# Editing a minibinder against a Vibrio DUF4426 protein

The target is a DUF4426 domain-containing protein from Vibrio, or possibly one domain of it.

Target sequence: MTLRIFTLLACLISPFSIAAQFQNIKDLEVHYSAFNAQFLTAEVARSYDIKRSGYNGVISISVLDRYQAGKPAIEAKVTGSAKNLLGSQRKLDFKPIKEGNAIYYIAQFPITNEELLRFTINIDGQLKGKGPINFQQTFYTQE

Starting binder: MSVKELLEELKKLLAQPEVDWDKVKEVFKELEKEYEKDPKLTSNPEFEALMFRGKEWIELKLAIPALATINQLIKANKEIEAQ

Folding the sequences together gives this model.
Amino acid sequence: MTLRIFTLLACLISPFSIAAQFQNIKDLEVHYSAFNAQFLTAEVARSYDIKRSGYNGVISISVLDRYQAGKPAIEAKVTGSAKNLLGSQRKLDFKPIKEGNAIYYIAQFPITNEELLRFTINIDGQLKGKGPINFQQTFYTQE
Amino acid sequence: MSVKELLEELKKLLAQPEVDWDKVKEVFKELEKEYEKDPKLTSNPEFEALMFRGKEWIELKLAIPALATINQLIKANKEIEAQ
């Protein structure tokens, strides 16, 4: 009976809270998703030259216009880096992928088990917005 | 259809070169119905968060993160069933 209430309350104080994975920059709604490359299918990974390995991470960035109906994708300059707690930094080489009306900026990077990576991603959407997004995530490898 | 079967169907649909978004939304709605019937799933905060994220990706028609999220749900469901 109270389990759904507990889950909602845990979202206020728990690391497993329900949270949107986007940040706004002026007119931009910047959606980010980072995951182990194994969570792509072999066909999708191959088509975008992604190494589908349990030791490889993927970050996907989508830049949307939040003021237009349907929040259409827009082209932007996307750059960034990932830094671990020891100060080791890797530059993210984002490649644009256009698929139908969607535009993705995808980068891949090596991961180590239980490694916390801090991402700084710079978005330049020209007049619609410019700025960074920051987030962090722990990655787990797979054999 | 079970949660497992609905997730596998979503995996197939989202991996297509051209995604049938109406069918994806239909199957995801059925997944939500089956998810809500299963206390082992609804009581799991990680599974709940992945369901929320998956719905958002599908509503935005962002196939790459949607596919990754569906595969994360497949793994989480398998782990929960093994308990």

All structures and outcomes here are computed predictions, untested in the lab.

## p.Ala49Gln and p.Phe52Tyr

What happens on editing the binder's Ala49, which has no steady partner, and Phe52, which rests on target Ile18? The mutant ranks far lower than the start, which remains the working design.

Gln49 only grazes target Thr41, Tyr52 leaves target Ile18, and the binder shifts. Either added polar group may disturb the fit.

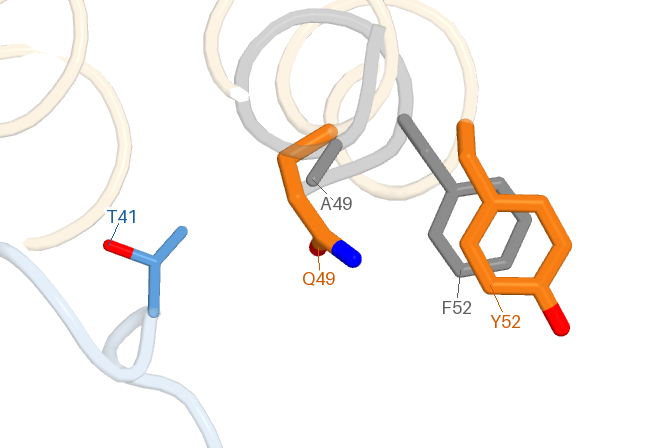
p.Phe52Tyr and p.Ala49Gln with target Thr41, the old binder overlaid on the new pose (old side chains gray, new orange, target blue). Here and below, any dashes link polar atoms that lie close in one sampled model; only those that persist from model to model count as bonds in the text.

## p.Leu60Arg, p.Pro65Ile and p.Leu67Ser

The binder's Leu60 touches target His31, Pro65 target Tyr104, and Leu67 target Thr41 and Val44. How does replacing all three fare? It is predicted to diminish binding.

Arg60 reaches target Leu64 and the Lys71 backbone, while Ile65 moves to target Ser33 and Phe35. Ser67 keeps only target Val44, so lost nonpolar packing may contribute.

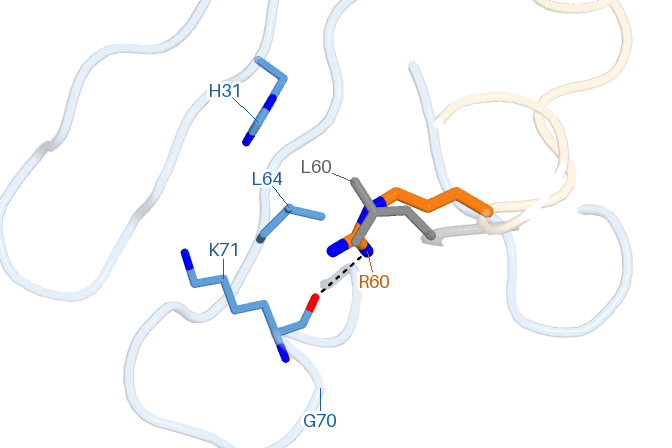
p.Leu60Arg with target His31, Leu64 and Lys71.

## p.Trp57Asp, p.Leu62Arg and p.Leu67Met

Binder Trp57 lies across target His31, Tyr32 and Ser33, and Leu62 meets target Ser62 and Tyr104. What if both change along with Leu67? The ranking is about the same.

Asp57 loses contact, but Arg62 hydrogen-bonds to target Ser62, Met67 adds target Leu40, and binder Ile64 packs more widely. These gains may offset the missing ring.

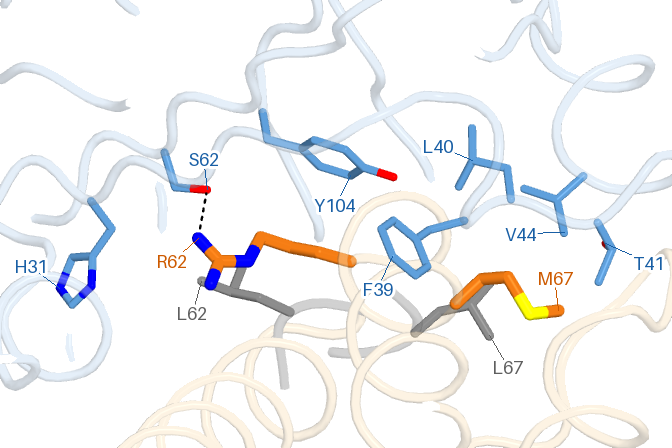
p.Leu67Met and p.Leu62Arg with target Leu40, Val44, Ser62 and Tyr104.

## p.Ala15Pro and p.Leu62Phe

How about a ring at the binder's loop residue Leu62, plus proline for Ala15, which brushes target Thr41 and Val44? This mutant is far inferior by the score.

Phe62 adds target Leu64 and Ala102, while Pro15 keeps the same light contacts. Proline may strain helix 1, or the ring may crowd the loop.

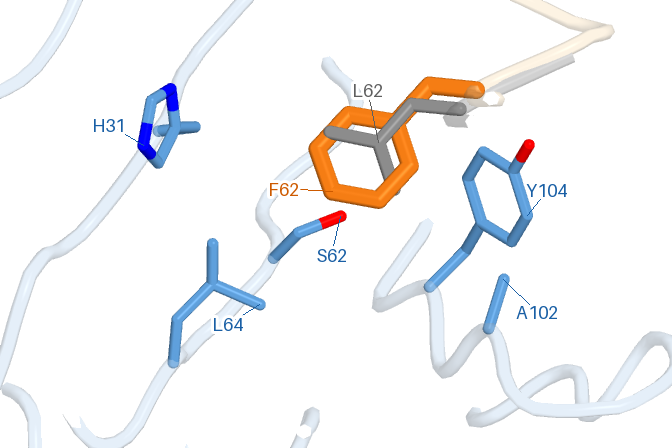
p.Leu62Phe with target Ser62, Leu64, Ala102 and Tyr104.

## p.Glu56Met and p.Gln72Met

Binder Glu56 skims target Ala20 and Gln21, and Gln72 leans on target Phe39. Does methionine suit these places? The pair is predicted to be harmless, but brings no clear gain and is not kept.

Met56 reaches target His31 and Met72 adds target Phe35, perhaps balanced by binder Glu48 leaving target Ile18.

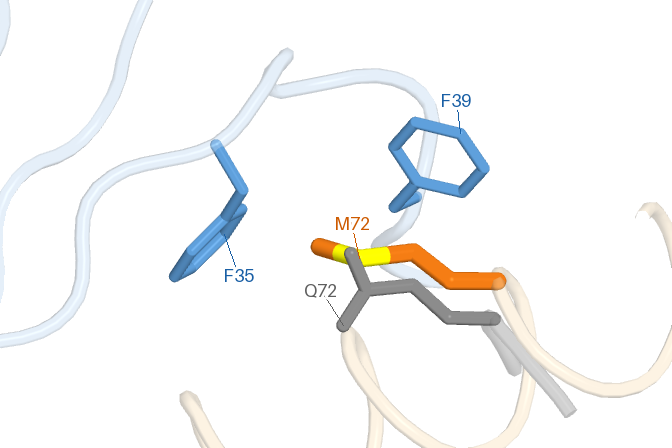
p.Gln72Met with target Phe35 and Phe39.

## p.Glu48Arg and p.Leu62Ala

What comes of reversing the charge of binder Glu48, against target Ile18, and trimming Leu62, against target Ser62 and Tyr104? The mutant is predicted to bind more tightly and becomes the working design.

Arg48 scarcely reaches target Ile18, and Ala62 keeps only target Tyr104. Nearby, binder Ile64 gains target Leu40 and a backbone hydrogen bond to target Tyr104. A smaller loop residue may let helix 5 settle closer, though neither edit is tested alone.

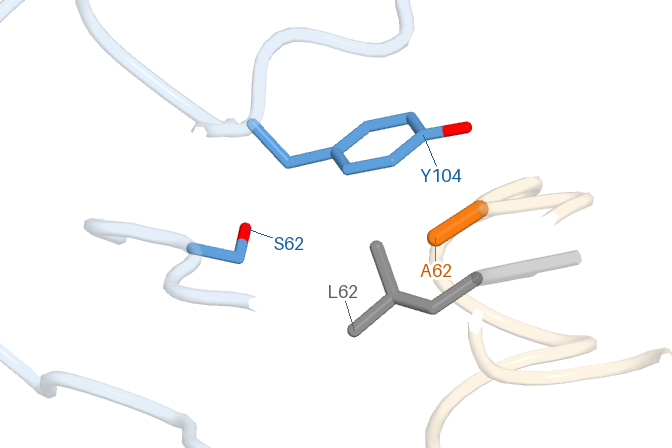
p.Leu62Ala with target Ser62 and Tyr104.

## p.Arg53Ile and p.Lys61Val

Binder Arg53 rests on target Gln21, and Lys61 grazes target Ala102. What do branched, nonpolar replacements do? They rank far lower.

The mutant cannot be placed reliably on the target, so contacts offer no explanation.

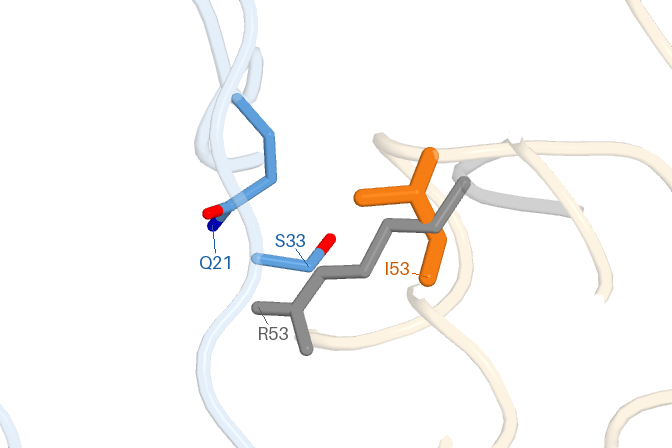
p.Arg53Ile overlaid on the earlier pose, with target Gln21 and Ser33.

## p.Lys11Ser and p.Gln72Met

Does replacing binder Gln72, on target Phe39, play out differently when Lys11, just touching target Thr41, is shortened too? This pair is predicted to boost binding, and both edits are kept.

Ser11 has no steady partner, while Met72 spans target Phe35 and Phe39. Methionine generally suits aromatic surfaces, but its earlier pairing was neutral, so the credit is uncertain.

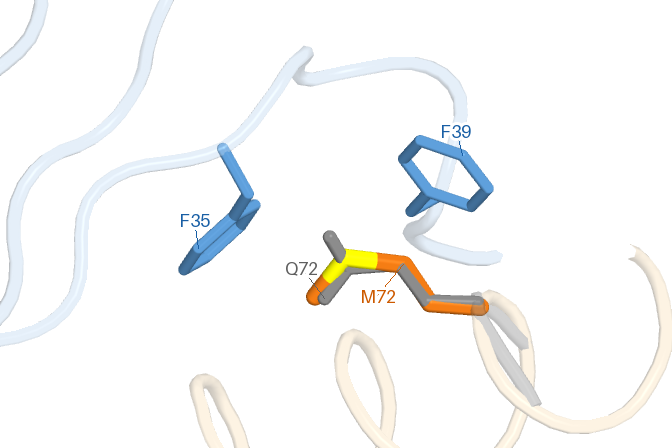
p.Gln72Met beside target Phe35 and Phe39.

## p.Phe52Ala, p.Lys61Gly and p.Glu81Met

Binder Phe52 covers target Ile18 and Ala19, Lys61 skims target Ala102 and Tyr104, and Glu81 has no partner. Where does editing all three lead? The mutant ranks higher and becomes the working design.

Ala52 and Met81 make no steady contact, and Gly61 only brushes target Ala102. Binder Trp57, however, gains target Ser60 and a hydrogen bond to target Ser33. Less bulk or a more flexible loop may help its ring seat.

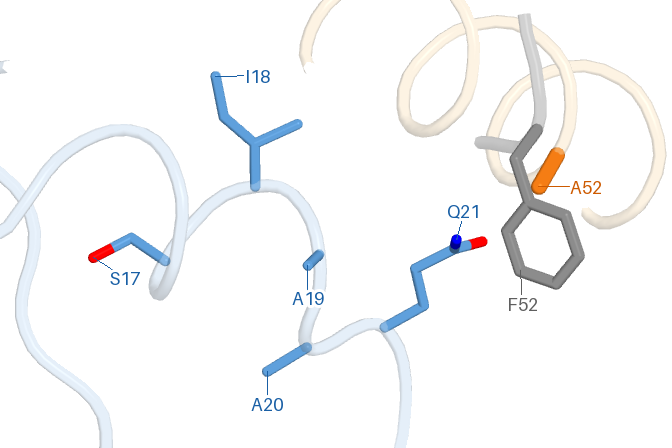
p.Phe52Ala with target Ile18, Ala19 and their neighbors.

## p.Ala15Gly and p.Ala62Met

What if binder Ala15, near target Thr41 and Val44, shrinks while Ala62, on target Tyr104, grows? The mutant is predicted to bind more weakly.

Gly15 stays peripheral and Met62 adds target Ser62, but the binder shifts. Its Trp57 loses the bond to target Ser33 and contact with target Ser60 and Ser62, possibly displaced by the bulkier loop.

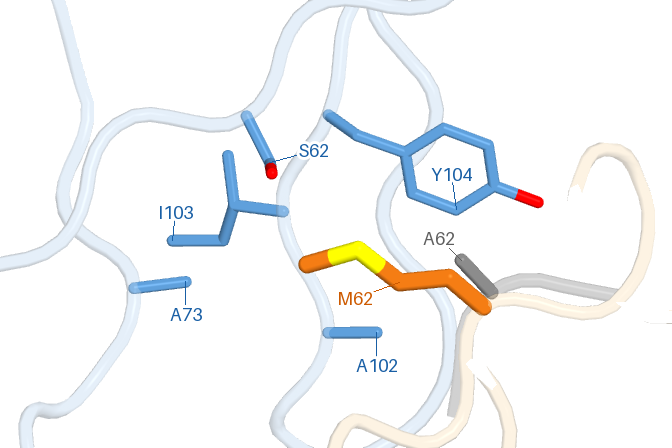
p.Ala62Met with target Ser62, Ala102 and Tyr104.

## p.Glu56Asp, p.Ala62Val and p.Lys75Arg

Binder Glu56 grazes target His31, Ala62 meets target Tyr104, and Lys75 lies on target Phe39. Do conservative swaps matter here? Together they are predicted to be harmful.

Val62 and Arg75 keep their partners, and Asp56 has none. Binder Trp57 loses the same serine contacts, again suggesting crowding from position 62.

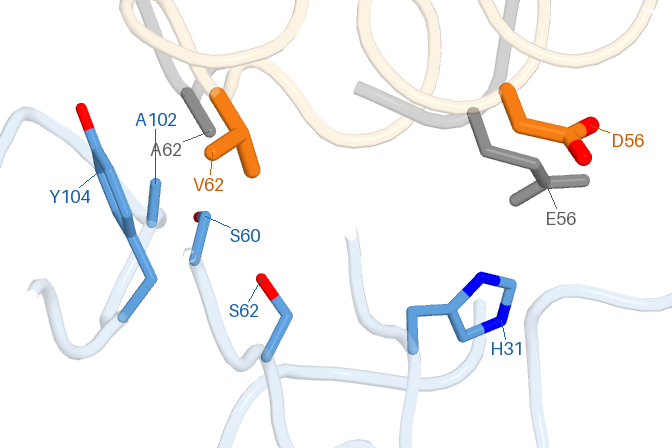
p.Ala62Val and p.Glu56Asp with target His31, Ser60, Ser62 and Tyr104.

## p.Glu46Tyr and p.Ala63Ser

What about binder Glu46, now without a partner, and Ala63, lightly touching target Tyr104? The ranking hardly moves, and neither edit is kept.

Tyr46 stays unengaged, while Ser63 hydrogen-bonds to target Glu99. Lost packing against target Ile50 and Phe35 may cancel that gain.

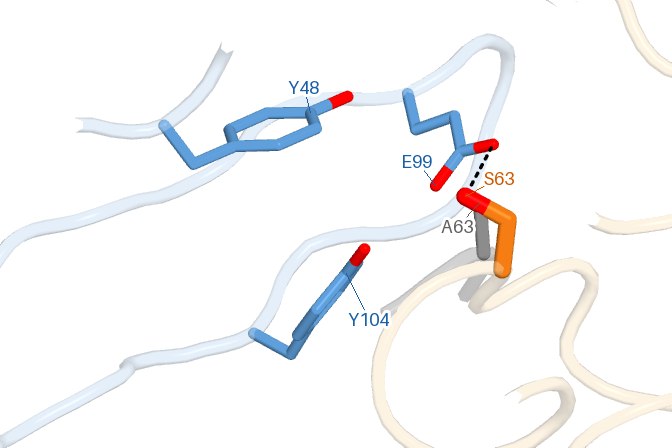
p.Ala63Ser with target Tyr48, Glu99 and Tyr104.

## p.Arg53Asn and p.Met72Trp

Binder Arg53 touches target Gln21, and Met72 bridges target Phe35 and Phe39. What follows from shortening one and enlarging the other? Predicted binding is essentially unchanged, and the working design stands.

Both replacements keep the same partners, suggesting some freedom in size.

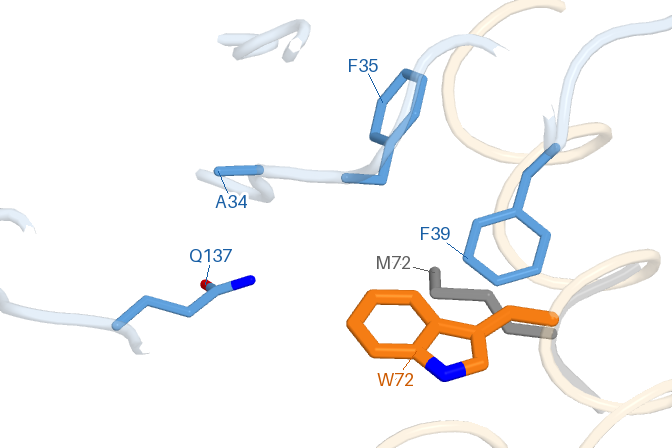
p.Met72Trp with target Phe35 and Phe39.

## p.Ile64Leu and p.Ala68Glu

Binder Ile64 nestles among target Leu40, Tyr48, Ile50, Tyr104 and Ile106, while Ala68 faces target Phe35. How do an isomer and an acid compare? They are far inferior by the score.

The binder shifts, and its Leu64 gains target Phe35 but loses target Ile50, Ile106 and the bond to Tyr104. Glu68 still faces target Phe35. Either altered branching or a charge on this nonpolar surface could be responsible.

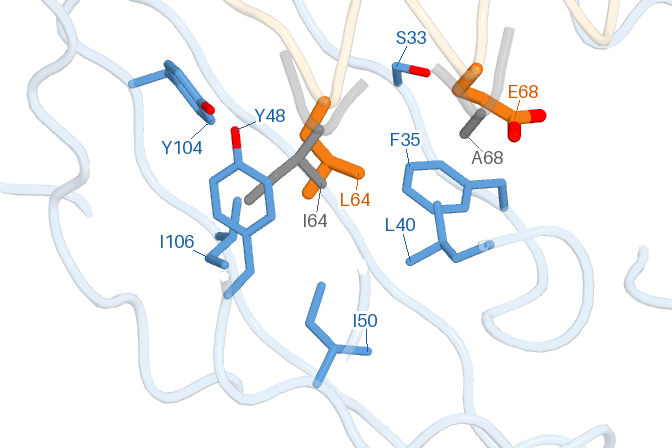
p.Ile64Leu and p.Ala68Glu with target Phe35, Ile50, Tyr104 and Ile106.

## p.Ala62Gly, p.Ile64Glu and p.Asn71Gly

Binder Asn71 hydrogen-bonds to the backbone of target Phe39. What if it and Ala62, on target Tyr104, become glycine while Ile64 turns acidic in its pocket? The mutant ranks far lower.

No trustworthy pose emerges. Burying a charge is plausibly costly, and the glycines may loosen the loop and helix.

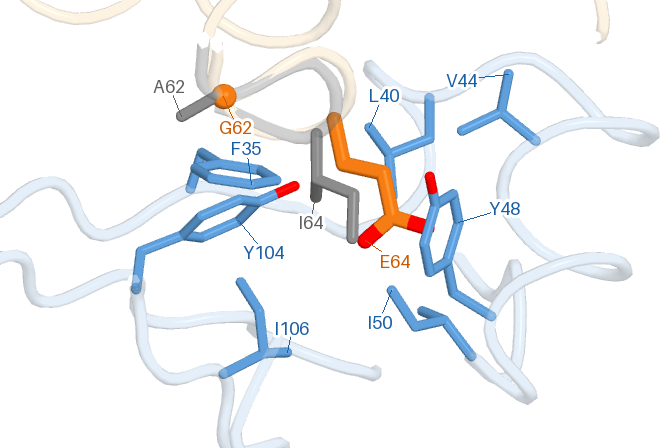
p.Ile64Glu and p.Ala62Gly overlaid on the earlier pose, with target Leu40, Tyr48, Tyr104 and Ile106.

## p.Arg53Tyr and p.Ala62Lys

How does the binder respond to a ring for Arg53, on target Gln21, and lysine for Ala62, on target Tyr104? It is predicted to bind far more weakly.

Tyr53 adds target Phe16 and the Ser17 backbone, and Lys62 hydrogen-bonds to target Ser62. Yet the binder shifts and its Trp57 again loses serine contacts, which may outweigh the additions.

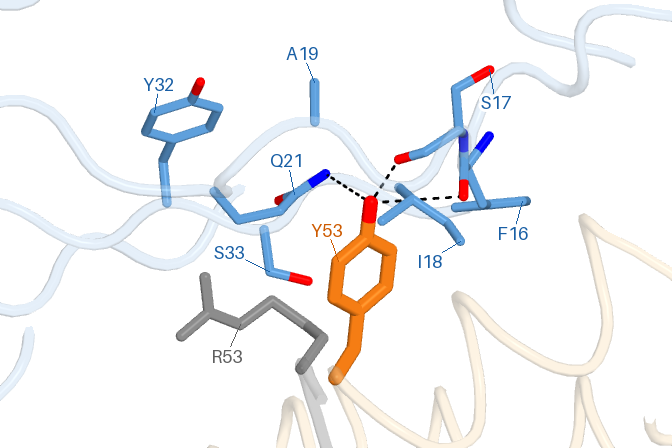
p.Arg53Tyr with target Phe16, Ser17 and Gln21.

## What this target wants

The best design carries p.Lys11Ser, p.Glu48Arg, p.Phe52Ala, p.Lys61Gly, p.Leu62Ala, p.Gln72Met and p.Glu81Met. It ranks far higher than the start, with a confidently predicted interface.

Final binder: MSVKELLEELSKLLAQPEVDWDKVKEVFKELEKEYEKDPKLTSNPEFRALMARGKEWIELGAAIPALATINMLIKANKEIMAQ

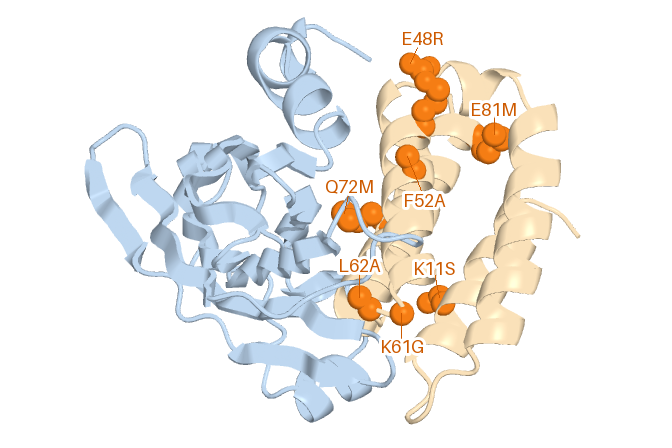
The final complex, target pale blue and binder pale orange, with changed side chains as orange spheres.

The predictions favor a largely nonpolar helix 5 face. Binder Ile64 fills the pocket around target Tyr48 and Tyr104, flanked by the binder's Pro65, a hydrophobic residue at 67 and a small Ala68. Binder Asn71 bonds to the backbone of target Phe39, Lys75 lies against that same residue, and methionine or tryptophan at 72 covers target Phe35 and Phe39.

They also favor binder Trp57 across the target's strands, bonded to target Ser33, beside a compact Gly61–Ala62 binder loop. These look like preferences, since an early mutant with Asp57 and Arg62 holds its rank.

The predictions argue against charge at binder positions 64 and 68, proline at 15, and enlarging Ala62 once Trp57 is seated, although each lesson comes from combined edits. Extra contacts seem to be worth little when they unsettle this core.